The target was a dynein light chain from Alveolata, a small subunit of the dynein motor complex.

Target sequence: MGDHANEQIIDMPENSEMKSMKNDAFSQAKFAVENYKFENKISSHIKKFFDEKYGPNWHCVVGKHFNAYVSYDSKNFIFFYEGQLAILLYRKG

Starting nanobody: QVQLVESGGGLVQAGGSLRLSCAASGSISNFFLLGWYRQAPGKQRELVAAIINESALVYADSVKGRFTLSRDNAKNTVYLQMNSLKPEDTAVYYCNVRRGTAYWGQGTQVTVSS

Structure prediction before any mutation:
């Protein structure tokens, strides 16, 4: 899928106790895209997974093109692609 | 190959302002990411502010409303205007740009005294 595979921004914990957070983002995005047709179902799946595993106040935006102006809690932010879909996932609050 | 040089750091009293500059050796107009990270002693590096894919403007909550990211494509420069500085903003600030390959500057020290 073109250049998108290398276009990621990760501000998440790097130590071994927290190494799974970014991997969860990638795996849950892959699962959701494979199992759901609509972007709102994809974003809600990812958000709900993160709320359950990592505590509340996660937000997820999914789309081929979108504008955003957001703030996030440090070390709780990732932007990446699954296929052609851009995925913004962050915690605030 | 892009080289980045940060400047504008220094010592400032709490409540003060600094403007960080990141001069690139080439055009920055097509970059996927233009942004700033910071690293305080004994802490992991963290994302402070970024423009992503020319569309998403994101700020760490601790700096939103106080820091403003901007760019000047004619000068190939990214700026971070830092207002209402707090001691907890003390860190080395790194410019980061990405277009496939990520490029990093060497960092500029910001020290905020109380």
């Amino acid at each position: 899928m073109g250049d998108h595979a290398n276009e990621q921004i990760i501000d998440m914990p790097e130590n071994s106790e927290m190494k799974s957070m970014k991997n969860d983002a990638f795996s849950q995005a892959k699962f959701a895209v494979e199992n759901y047709k609509f972007e709102n179902k994809i974003s809600s799946h990812i958000k709900k997974f993160f709320d359950e595993k990592y505590g509340p106040n996660w937000h997820c935006v999914v789309g081929k093109h979108f504008n955003a102006y957001v703030s996030y809690d440090s070390k709780n932010f990732i932007f990446f692609y699954e296929g052609q879909l851009a995925i913004l996932l962050y915690r605030k609050g | 190959q892009v080289q980045l040089v940060e400047s504008g750091g220094g010592l400032v009293q709490a409540g003060g302002s600094l403007r960080l500059s990141c001069a690139a050796s080439g055009s920055i107009s097509n970059f996927f990411l233009l942004g700033w990270y910071r690293q305080a002693p004994g802490k992991q590096r963290e994302l402070v502010a970024a423009i992503i894919n020319e569309s998403a403007l994101v700020y760490a909550d601790s700096v939103k409303g106080r820091f403003t990211l901007s760019r000047d494509n004619a000068k190939n420069t990214v700026y971070l205007q830092m207002n209402s500085l707090k001691p907890e903003d003390t860190a080395v600030y790194y410019c980061n740009v990405r277009r496939g390959t990520a490029y990093w500057g060497q960092g500029t020290q910001v020290t905020v005294s109380s």

Both chains are numbered sequentially, without an antibody numbering scheme. Nothing was tested at the bench: all structures and effects on binding are model predictions.

The site comprised a strand edge, target A68 to Y72, the neighboring I9, F77, F79 and Y81, and surrounding loops. The binder's CDR2 paired with that edge through the backbones of L57 and Y59, while binder F32, I52 and V58 met the hydrophobic side chains. Framework residues added contacts, including a salt bridge from binder D61 to target K92. Each round modified the template, the best design so far.

## Round 1

I52F + A56G + L57I + Y59W was predicted to be neutral, and the template stayed. Binder I57 and W59 preserved the strand pairing, W59 hydrogen-bonded to target Y69, and the G56 backbone to target N67. However, F52 no longer reached target F77, and binder N53 lost its bond to target Y81. Gains and losses may have cancelled.

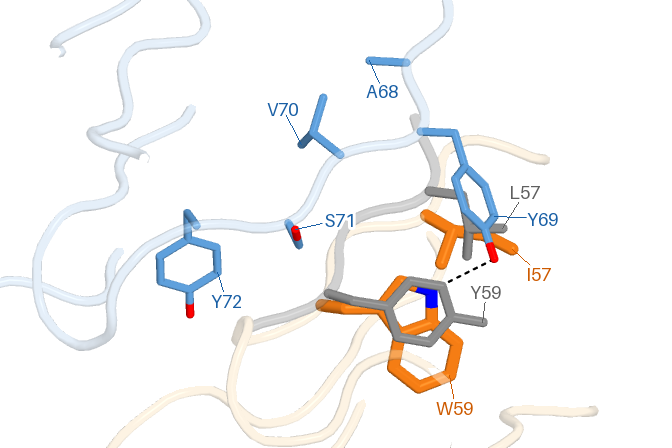
Y59W and L57I beside target A68 to Y72, with old side chains gray, new ones orange and target residues blue. Dashes in these pictures mark polar contacts in a single prediction; the text follows the consensus of the predictions, so the two can differ.

## Round 2

I52T gave a predicted loss and was dropped. Binder I52 had sat against target I9, F77 and F79; with threonine, the complex could not be modelled reliably. A shorter side chain carrying a hydroxyl probably suited this hydrophobic patch poorly.

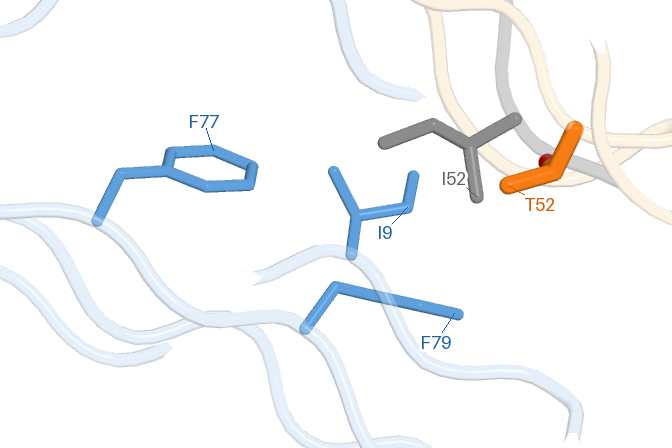
I52T with target I9, F77 and F79.

## Round 3

N53W + S55Y + A56F + Y59V was computed to be unfavorable and was discarded. No dependable binding geometry emerged. Binder N53 and S55 had donated or accepted hydrogen bonds at target Y81 and F66, respectively. Three new aromatic rings may have crowded the turn, but no single change could be blamed.

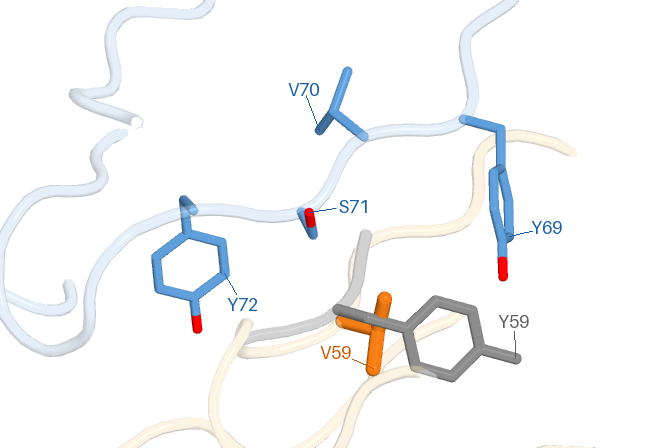
Y59V with target Y69, V70, S71 and Y72.

## Round 4

A56I produced a predicted gain and became the template. Alanine had only grazed target A68, whereas isoleucine nestled against F66, A68 and F79. Filling this hydrophobic recess apparently outweighed the contacts lost between binder F32 and target Y81, and between binder A60 and target Y72.

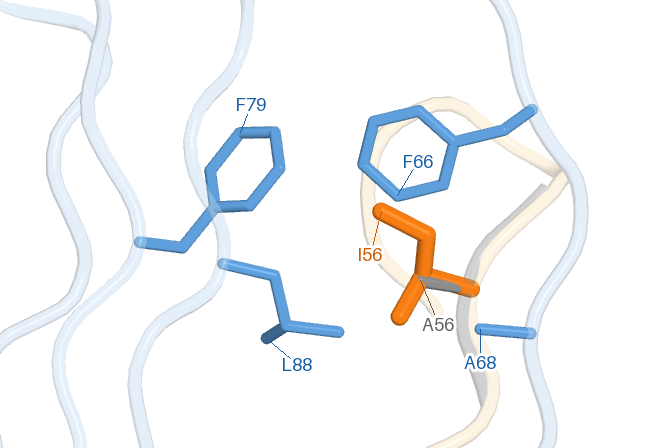
A56I among target F66, A68, F79 and L88.

## Round 5

F32Y + L57M + Y59Q + R98L made no appreciable predicted difference and was not kept. Binder Y32 hydrogen-bonded to target Y81 but left Q8 and I9. Binder L98 touched target E7, giving up the arginine's bond to the Q8 backbone. M57 and Q59 maintained the strand pairing, which as a backbone interaction can accommodate varied side chains.

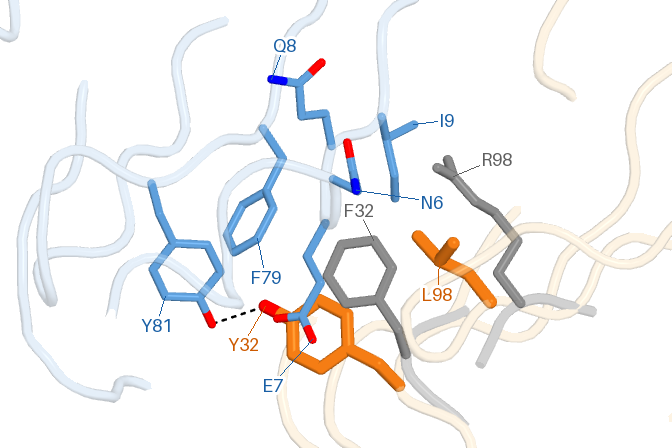
F32Y and R98L near target E7, Q8, I9, F79 and Y81.

## Round 6

For L33I + I52V + N53Y + R98Y, the result was a large predicted loss, and the template stood. The binder could not be placed with confidence. Binder L33, I52 and R98 had all touched target I9, and N53 had bonded to target Y81, so several neighboring supports were probably disturbed together.

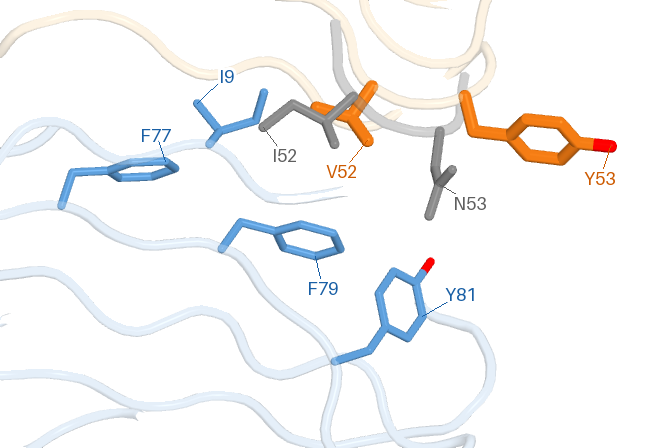
I52V and N53Y, laid onto the earlier design's pose, with target I9, F77, F79 and Y81.

## Round 7

F32T + I52W + I56M + L57I was predicted to be strongly deleterious and was rejected. The model found no reliable arrangement. Binder F32, I52 and I56 had surrounded target F79, and reshaping all three may have spoiled that fit.

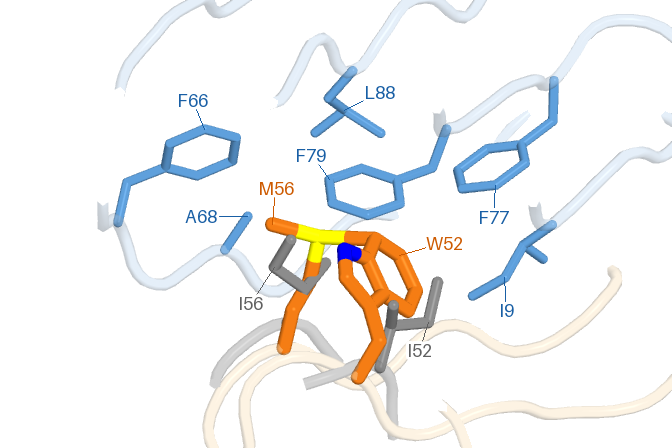
I56M and I52W near target I9, F66, A68, F77 and F79.

## Round 8

F32Y + N53F + S55G + L57I came out as a predicted loss and was set aside. Binder F53 lay against target F79 and Y81 but could not supply the asparagine's hydrogen bond. G55 lost the serine's bond to the target F66 backbone, and Y32 made only glancing contact with target E7. The new aromatic packing apparently fell short of compensating.

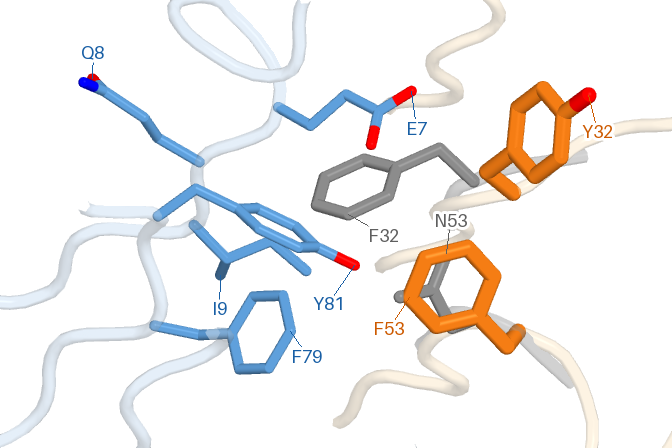
F32Y and N53F with target E7, Q8, I9, F79 and Y81.

## Round 9

F32Y + I52L + S55N + G100A was computed to be highly unfavorable, leaving the template in place. Binder L52 retained only target F79 and Y32 only target E7, so both withdrew from I9. N55 lost the bond to target F66, and A100 made no steady contact. Hydrogen bonds from binder Q44, E46 and R98 also vanished, suggesting a broadly loosened interface.

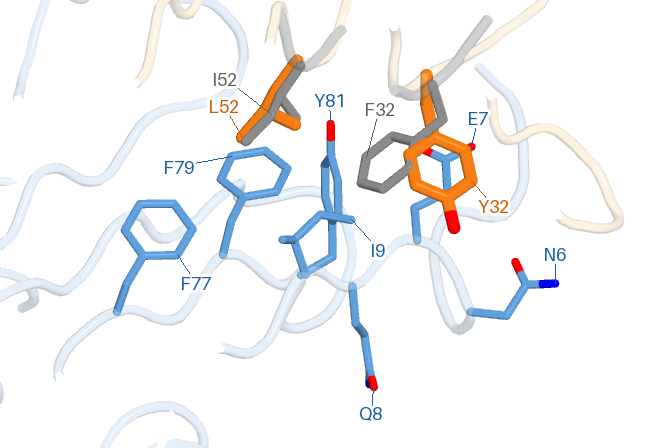
F32Y and I52L near target E7, I9, F77 and F79.

## Round 10

V58L brought a large predicted loss and was dropped. Valine had fitted against target V70, Y72 and F77; leucine kept the aromatic contacts but lost V70. Bonds from binder E46 and R98 disappeared too. The longer side chain may have shifted the binder away from a snug fit.

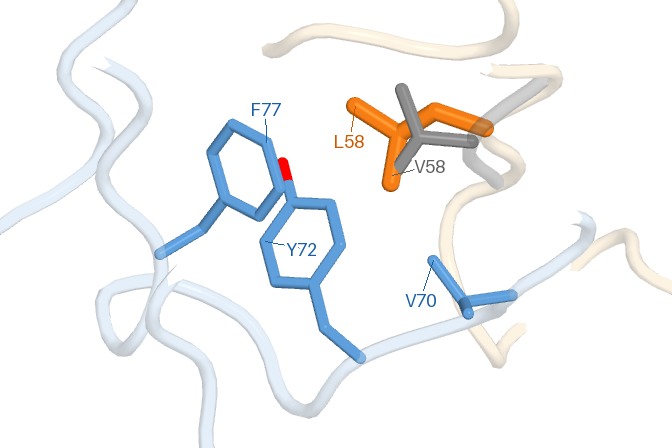
V58L with target V70, Y72 and F77.

## Round 11

S55Y was predicted to be deleterious and was not retained. Tyrosine reached target H65 and kept the backbone pairing with A68, but lost the bond to F66 and the packing against N67, which it now bonded through the backbone. A bulky ring probably suited this turn less well than a small residue.

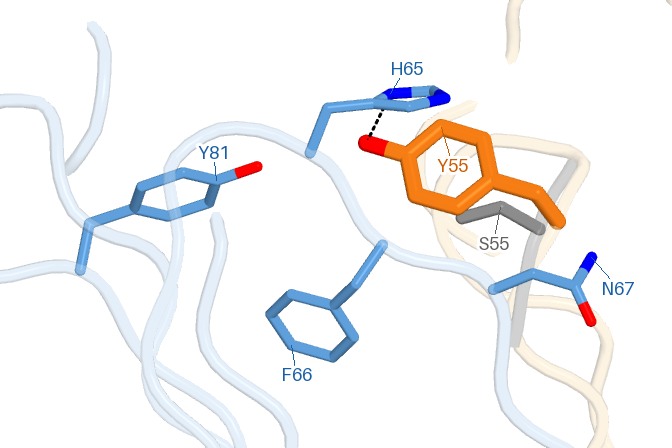
S55Y near target H65, F66, N67 and Y81.

## Round 12

With I56L came a large predicted loss, so isoleucine stayed. No trustworthy complex was obtained. Leucine is the same size but branches farther from the backbone, suggesting that the recess at target F66, A68 and F79 was sensitive to shape.

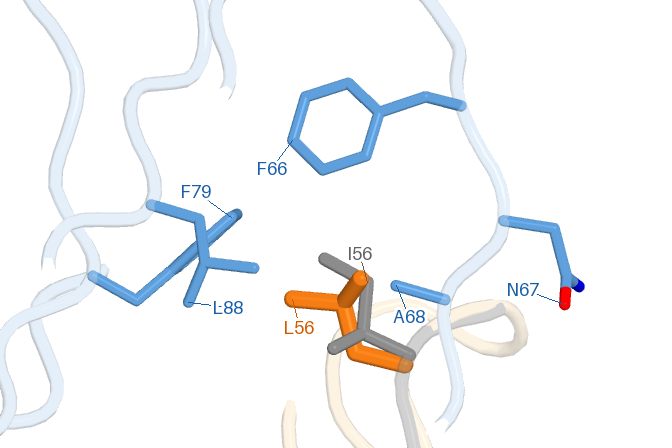
I56L among target F66, N67, A68, F79 and L88.

## Round 13

L33F + N53G + I56A + V58I was computed to be very unfavorable and was discarded. The binding geometry was again uncertain. The set undid the gain of round 4, removed the side chain bonding to target Y81, and added bulk beside target I9 and V70. Any of these could have contributed.

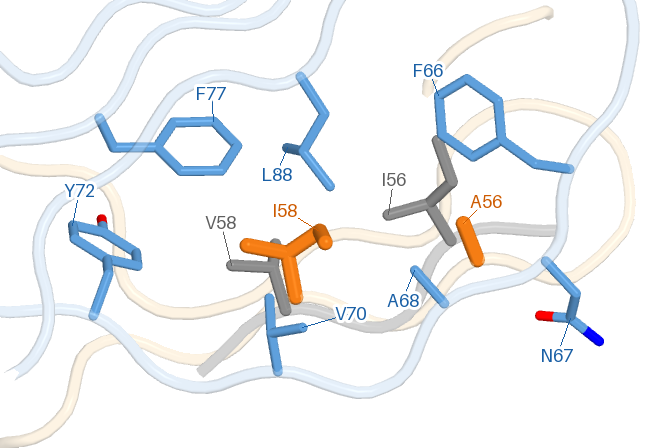
V58I and I56A with target F66, A68, V70, Y72 and F77.

## Round 14

F32M was predicted to be neutral and was not adopted. Methionine kept contact with target E7 but gave up Q8, I9 and F79, while binder Q44 and R98 lost hydrogen bonds. The contacts did not explain this tolerance; the ring may have contributed less than its position suggested.

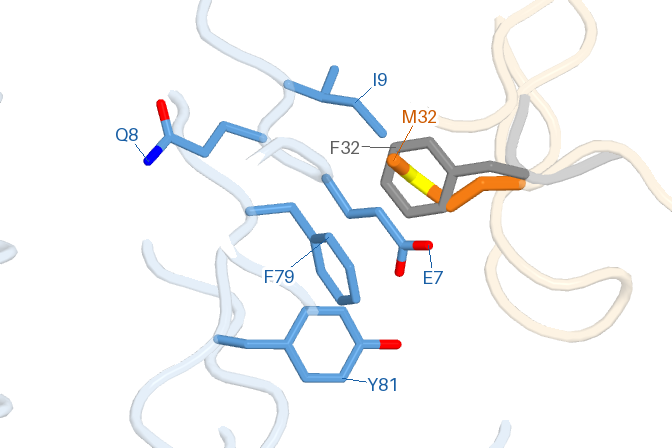
F32M with target E7, Q8, I9, F79 and Y81.

## Round 15

L33S was computed to be favorable and became the template. Serine touched target I9 as leucine had, and the bond from binder Q44 to target K75 was lost. The contacts offered no clear explanation, although a smaller side chain may have eased crowding.

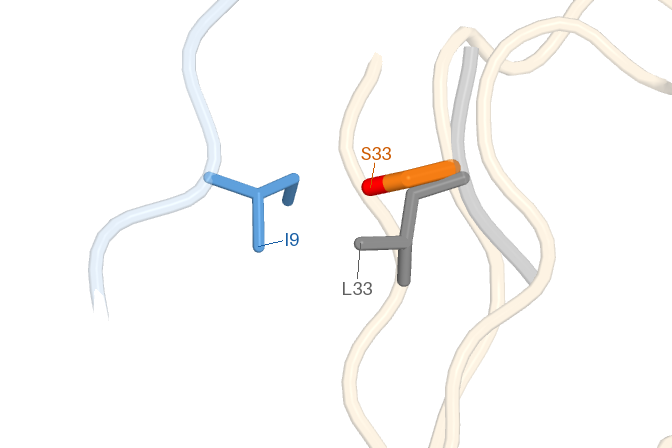
L33S beside target I9.

## Round 16

S55G + Y59T + T101G + A102S yielded a predicted gain, and all four were carried forward. Binder G55 and T59 kept their backbone pairing while shedding contacts with target F66, N67 and Y69. G101 and S102 stayed clear of the target. Elsewhere, binder I56, A60 and R98 gained contact with target N67, Y72 and I9, respectively. Threonine's preference for strands may have helped, but no change was isolated, and S55G had also been part of the predicted loss in round 8.

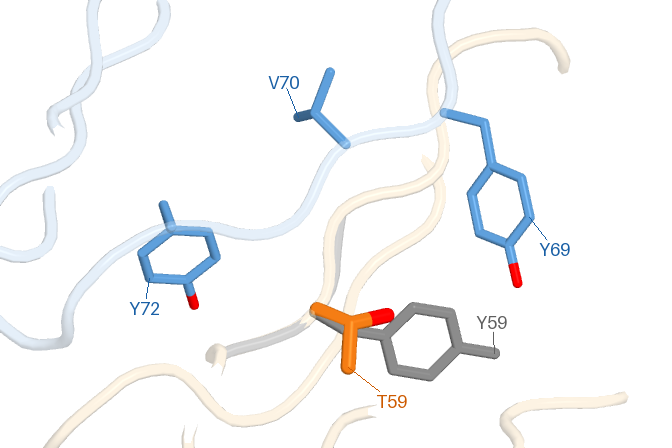
Y59T beside target Y69, V70 and Y72.

## Round 17

S33Y was predicted to be strongly deleterious, and serine was kept. Tyrosine still touched target I9, but binder F32, I52 and I56 lost contact with target Q8, F77 and N67, respectively. The ring probably displaced its neighbors, consistent with limited room here.

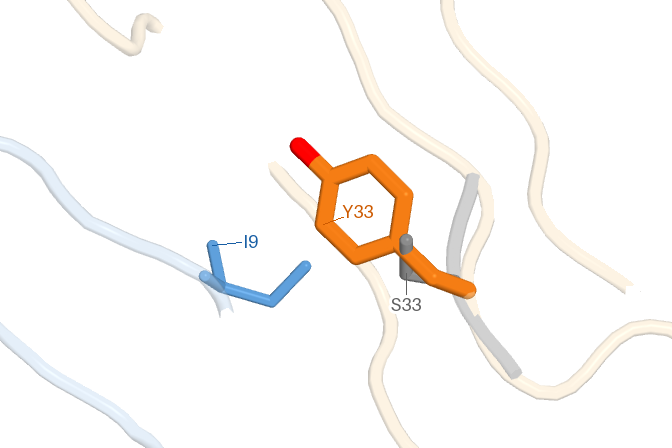
S33Y beside target I9.

## Final design and target preferences

The best design came from round 16 and carried L33S + S55G + A56I + Y59T + T101G + A102S. It showed a large predicted gain over the start, with a confidently modelled interface.

Final sequence: QVQLVESGGGLVQAGGSLRLSCAASGSISNFFSLGWYRQAPGKQRELVAAIINEGILVTADSVKGRFTLSRDNAKNTVYLQMNSLKPEDTAVYYCNVRRGGSYWGQGTQVTVSS

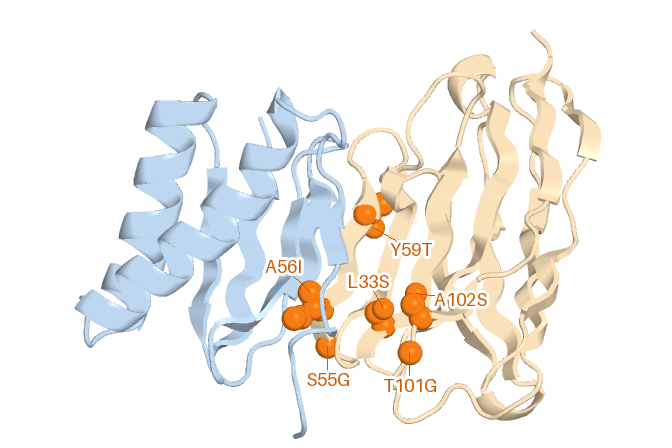
The final complex, target pale blue and binder pale orange, with side chains that differ from the start as orange spheres.

The predictions favor a binder whose residues 55, 57 and 59 pair backbone to backbone with target A68, V70 and Y72. Side chains at 57 and 59 could vary without breaking that pairing. The hydrophobic positions alongside were more demanding: I52 against target I9, F77 and F79, I56 against F66, A68 and F79, and V58 against V70, Y72 and F77. All three branch close to the backbone, which plausibly suits both the strand and the fit.

Small residues were favored at binder 33 and 55, while 32 tolerated methionine. Binder N53 and R98 hydrogen-bonded to target Y81 and Q8, though neither was changed alone. Framework contacts, including binder L47 against target Y72 and F77 and the salt bridge from binder D61 to target K92, persisted but went untested. The predictions argue against threonine at 52, leucine at 56 or 58, and tyrosine at 33 or 55.